Scientist: The target is a ribosomal protein of the L7Ae family from Paenibacillaceae, possibly just one domain of it. Its site is largely helical, with nonpolar side chains alongside polar and charged ones. The binder is a 90-residue minibinder.

Target sequence: MVTGDEIVLKAIRSSEAKLVILAGDASDNTLKKFRDKCGSYKIPLVIGFDRESLGTSVGKPERVVLAVTDQGFAEMISKKMETMSEVEYIE

Starting binder: QKRKLEEEALVVIFLFLFYIAERQRDERERERLRRRIRKVARRAYKNPEKYLSGDNSDLEELANELFGDDDPEFKEQFRRFLKLAKEELA

Colleague: Every structure and verdict on binding here comes from prediction, not measurement. The binder's first helix lies across target Phe49, Ser57 and Phe73. Its second helix meets target Glu52 and Thr56 through Gly59, and its fifth reaches target Phe73, Met76 and Lys80. Each mutant is built on the current lead and compared with it.

Scientist: What happens with binder Phe14 to Ser?

Colleague: It ranks lower. Phe14, in the first helix, rests against target Ser57, and the mutant has no reliable modelled placement. Serine may be too small or polar to cover that surface.

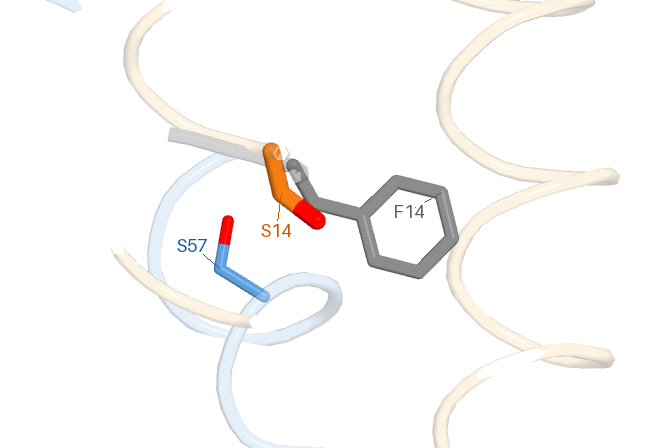
Phe14 to Ser beside target Ser57, with the old side chain gray, the new one orange and the target blue. Only one of the repeated predictions is pictured each time, with dashes for its possible hydrogen bonds; only those that persist from model to model count as bonds in the text.

Scientist: And its neighbor, Leu15 to Arg?

Colleague: That is expected to hurt. Leu15 also touches target Ser57. With arginine the binding position is uncertain, so I can only infer that a long, charged side chain suits the nonpolar surroundings poorly.

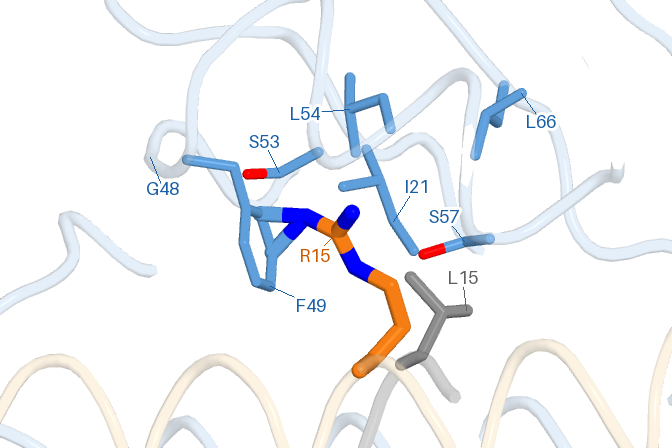
Leu15 to Arg, with target Ile21, Phe49, Leu54 and Ser57.

Scientist: What about Leu15 to Phe, Phe18 to Lys and Glu22 to Asn together?

Colleague: Predicted affinity is lower, so the starting design remains the current lead. Between them, the original first-helix residues cover target Phe49, Ser53, Thr56, Ser57 and Met84. The mutant's contacts can't be trusted, and no single swap can be blamed.

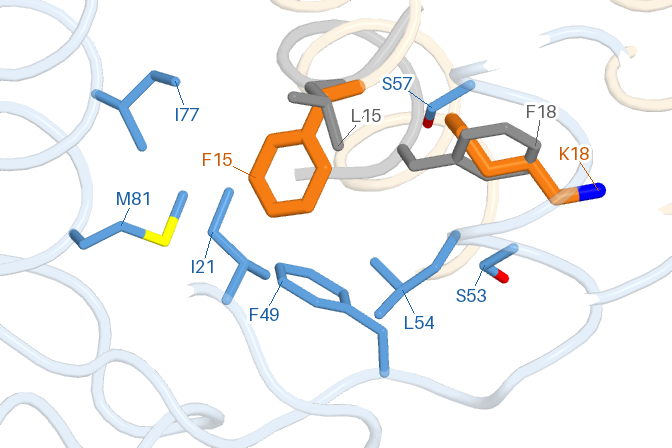
Leu15 to Phe and Phe18 to Lys, with target Phe49, Ser53 and Ser57.

Scientist: How about Tyr45 to His with Glu88 to His?

Colleague: This mutant ranks far higher and becomes the current lead. In the second helix, Tyr45 hydrogen-bonds to the backbone of target Ser57; His45 keeps that bond and adds one to the target's Gly59 backbone. In the fifth helix, Glu88 has no lasting contact, whereas His88 hydrogen-bonds to target Asp70 and lies against Phe73 and Met76. Removing a negative charge near that aspartate plausibly helps, but the binder also shifts, and neither swap is tested alone.

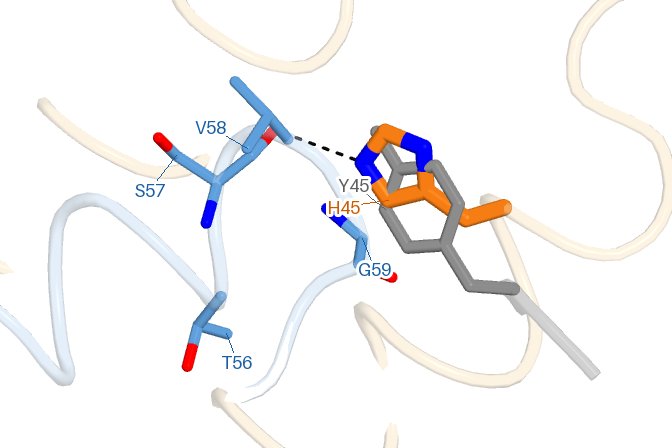
Tyr45 to His, with target Thr56 through Gly59.

Scientist: What do Leu5 to Tyr and His88 to Met do?

Colleague: They are computed to be strongly unfavorable. Leu5, early in the first helix, touches target Asp70 and Phe73, while tyrosine keeps only Phe73. Met88 still meets target Phe73 and Met76 but cannot donate histidine's hydrogen bond. Both positions let go of target Asp70, which may explain the drop.

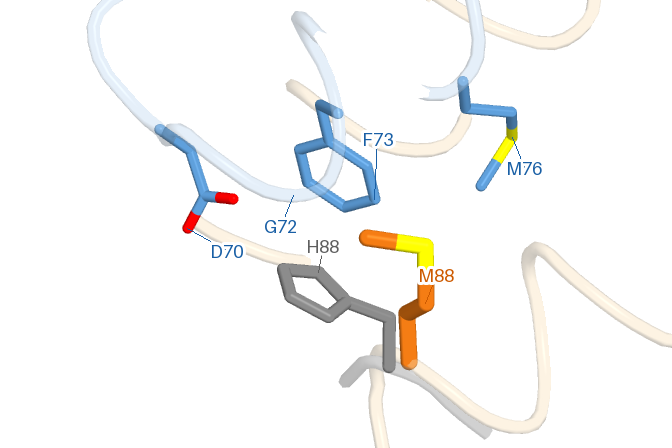
His88 to Met, with target Asp70, Gly72, Phe73 and Met76.

Scientist: And Leu15 to Phe alone?

Colleague: It ranks far lower. Leucine touches target Phe49 and Ser57 in the current lead. The ring leaves that serine and adds target Ile21, Leu54, Ile77 and Met81, but binder Arg34 loses its salt bridge to target Glu52, and His45 its bond to target Gly59. The extra bulk may disturb how the second helix sits.

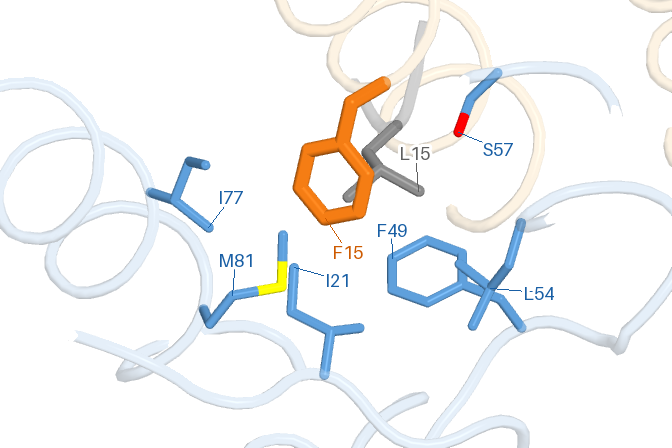
Leu15 to Phe, with target Ile21, Phe49, Leu54, Ile77 and Met81.

Scientist: What comes of Val11 to Glu?

Colleague: Predicted affinity is about the same, so the swap is not kept. This first-helix valine touches target Met1, Ser57 and Val58; glutamate retains the last and hydrogen-bonds to the target's Met1 backbone. The binder shifts, its Phe16 gaining packing while its Glu8 loses hydrogen bonds, perhaps an even trade.

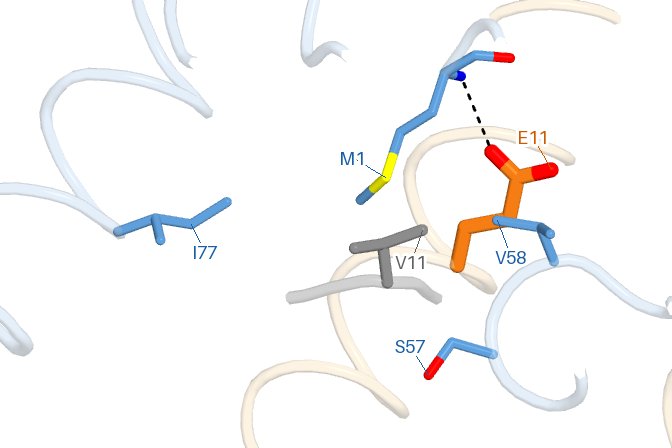
Val11 to Glu, with target Met1, Ser57 and Val58.

Scientist: Farther along that helix, Tyr19 to Arg?

Colleague: It is expected to hurt. Both side chains touch target Met84, and arginine adds a salt bridge to target Glu86. The contacts alone don't explain the loss, though an exposed charge pair may be worth less than an aromatic ring.

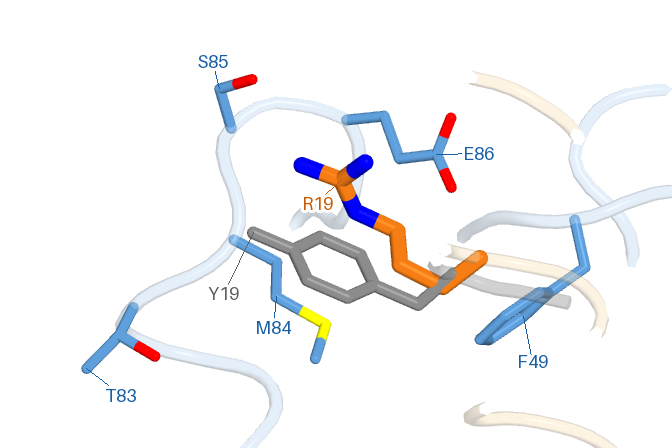
Tyr19 to Arg, with target Phe49, Met84 and Glu86.

Scientist: What about Leu15 to Ile?

Colleague: Predicted affinity is higher, making this the current lead. Isoleucine keeps target Ser57 and trades Phe49 for Ile21 and Ile77, while binder Tyr19 gains target Lys80 and Met81. Different branching seems to reach this nonpolar patch without phenylalanine's bulk or arginine's charge.

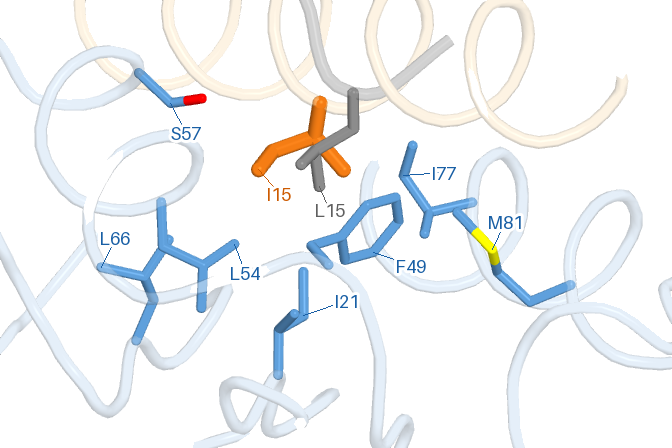
Leu15 to Ile, with target Ile21, Phe49, Ser57 and Ile77.

Scientist: And His45 to Tyr, Ala85 to Val and His88 to Glu?

Colleague: That combination ranks far lower. Tyr45 lacks the bond to target Gly59, and Glu88 gives up target Asp70 and the nearby packing. In the fifth helix, Ala85 grazes target Phe73 and Met76, while valine makes no consistent contact. This fits the histidines mattering as a pair, though valine's share is unknown.

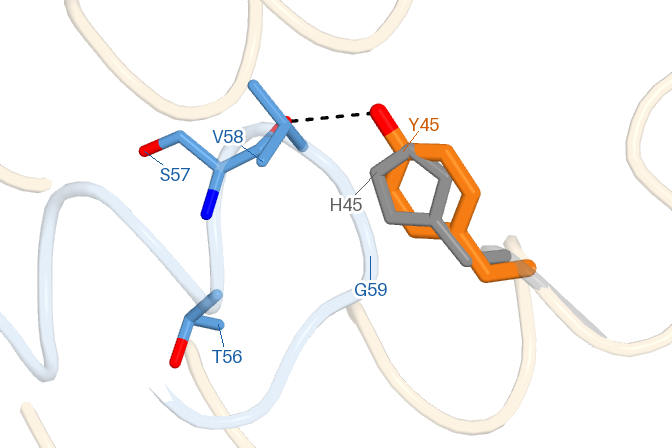
His45 to Tyr, with target Thr56 through Gly59.

Scientist: How does Ala41 to Leu fare?

Colleague: Predicted affinity is much lower. Ala41, in the second helix, sits against target Thr56. Leucine reaches target Ser57 too, but binder Phe14 and Ile15 both lose that serine. The larger side chain probably crowds out its neighbors.

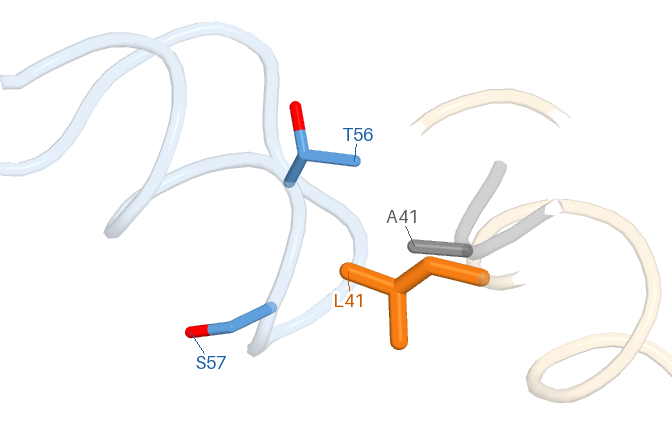
Ala41 to Leu, with target Thr56 and Ser57.

Scientist: What about Phe18 to Val with Arg42 to Asn?

Colleague: The pair is computed to be unfavorable. Like phenylalanine, valine touches target Phe49 and Ser53. In the second helix, Arg42 forms a salt bridge with target Glu52 and touches Thr56, whereas asparagine only brushes target Gly59. Binder Ile15 also loses packing. The missing charge, the smaller side chain at 18, or both could be responsible.

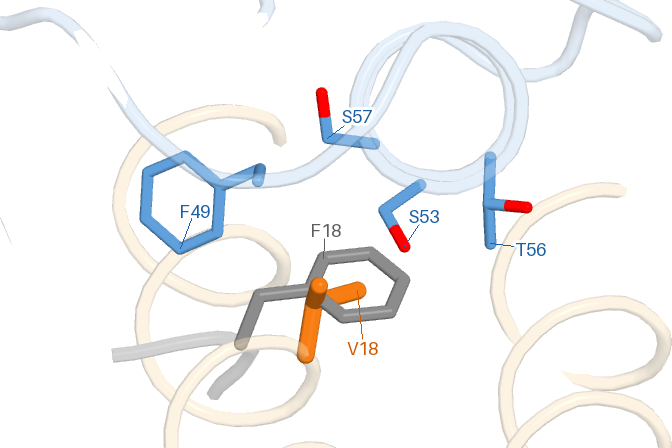
Phe18 to Val, with target Phe49 and Ser53.

Scientist: And Ala85 to Ile?

Colleague: This swap is expected to help, and joins the current lead. Alanine's glancing contact becomes steady packing against target Phe73, and binder Leu84 gains target Met76. Isoleucine apparently spans a gap that alanine, and valine in the earlier combination, leave open.

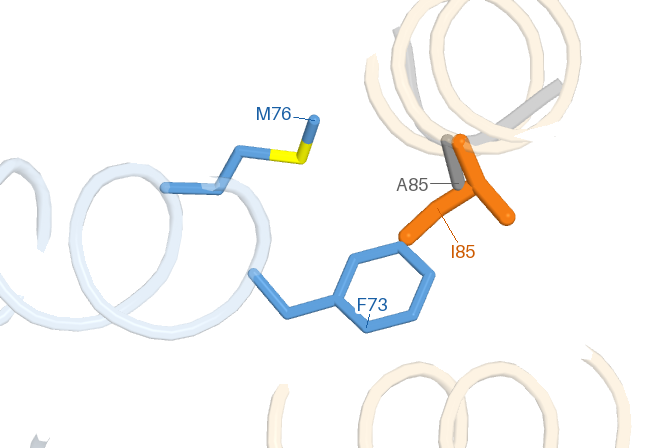
Ala85 to Ile, with target Phe73 and Met76.

Scientist: What happens with Val11 to Gly, Ile20 to Leu and Gln77 to Glu?

Colleague: The mutant ranks higher, and all three carry forward. Glycine gives up valine's packing and only skims target Met1 and Ser57. Binder positions 20 and 77, in the first and fifth helices, have no stable target contact before or after. The contacts don't account for this gain.

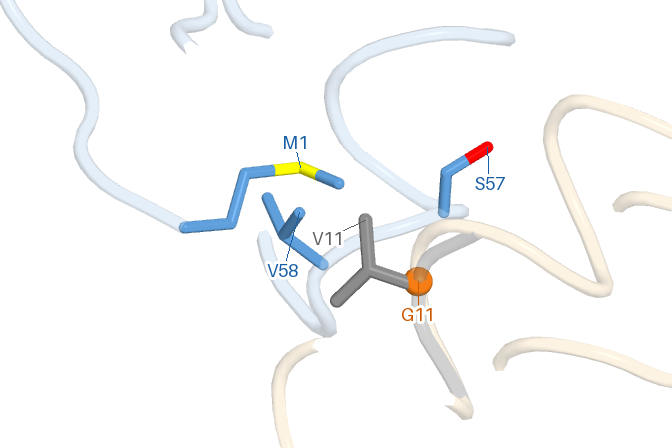
Val11 to Gly, with target Met1, Ser57 and Val58.

Scientist: How about Phe14 to Leu?

Colleague: The ranking is essentially unchanged, so Phe14 stays. Either residue rests against target Ser57. Given the earlier serine result, this position seems to need nonpolar bulk, though not necessarily a ring.

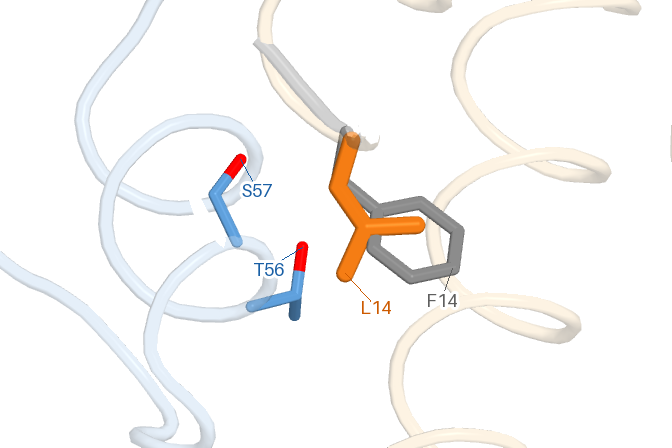
Phe14 to Leu, with target Thr56 and Ser57.

Scientist: And Phe18 to Trp with Arg38 to Phe?

Colleague: They are computed to be roughly neutral, and the current lead stands. Tryptophan keeps target Phe49 and Ser53, adding hydrogen bonds to the target's Ser53 backbone and Ser57. In the second helix, Phe38 still touches target Glu52 and Thr56 but loses arginine's salt bridge to Glu52 and hydrogen bond to Ser53. Gains and losses may cancel.

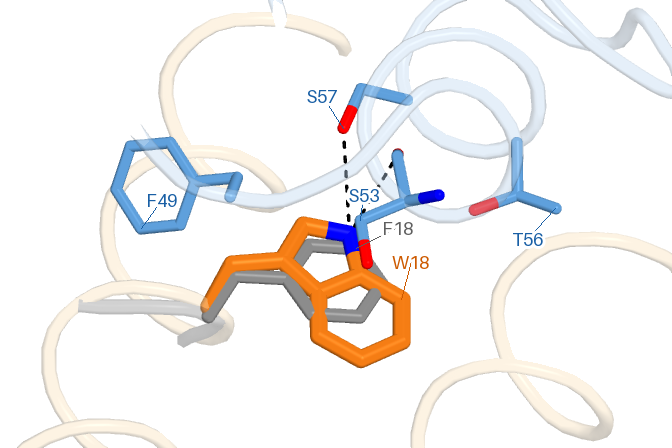
Phe18 to Trp, with target Phe49, Ser53 and Ser57.

Scientist: Which design ranks highest overall?

Colleague: The one carrying Val11 to Gly, Leu15 to Ile, Ile20 to Leu, Tyr45 to His, Gln77 to Glu, Ala85 to Ile and Glu88 to His. Its predicted affinity is far higher than the starting design's, and its interface is modelled with confidence.

Final binder: QKRKLEEEALGVIFIFLFYLAERQRDERERERLRRRIRKVARRAHKNPEKYLSGDNSDLEELANELFGDDDPEFKEEFRRFLKLIKEHLA

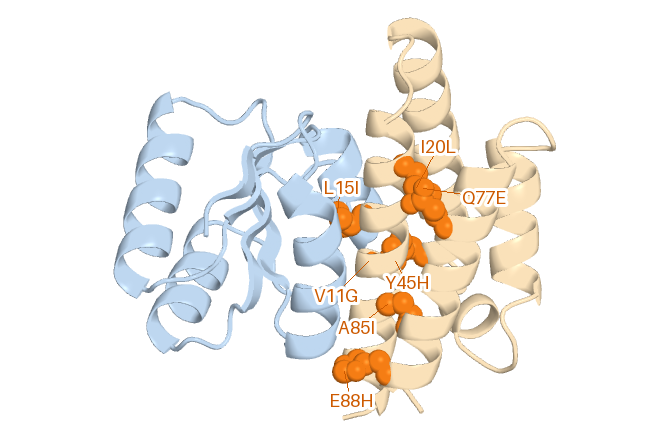
The final complex, with the target pale blue, the binder pale orange and side chains that differ from the start as orange spheres.

Scientist: So what does this target want from a binder?

Colleague: The predictions favor a first helix with nonpolar bulk at 14, isoleucine at 15 facing target Ile21 and Ser57, and aromatic rings at 18 and 19 near target Phe49 and Met84. On the second helix, they favor a small residue at 41, arginine near target Glu52, and His45 bonding to the target backbone. On the fifth, they favor Ile85 against target Phe73 and His88 bonding to target Asp70. The evidence for position 18, the arginines and the histidines comes only from combined swaps.

They argue against serine at binder position 14, arginine at 15 or 19, phenylalanine at 15 and leucine at 41. A larger side chain is expected to help where it fills a gap, and to hurt where its new contacts cost other residues theirs.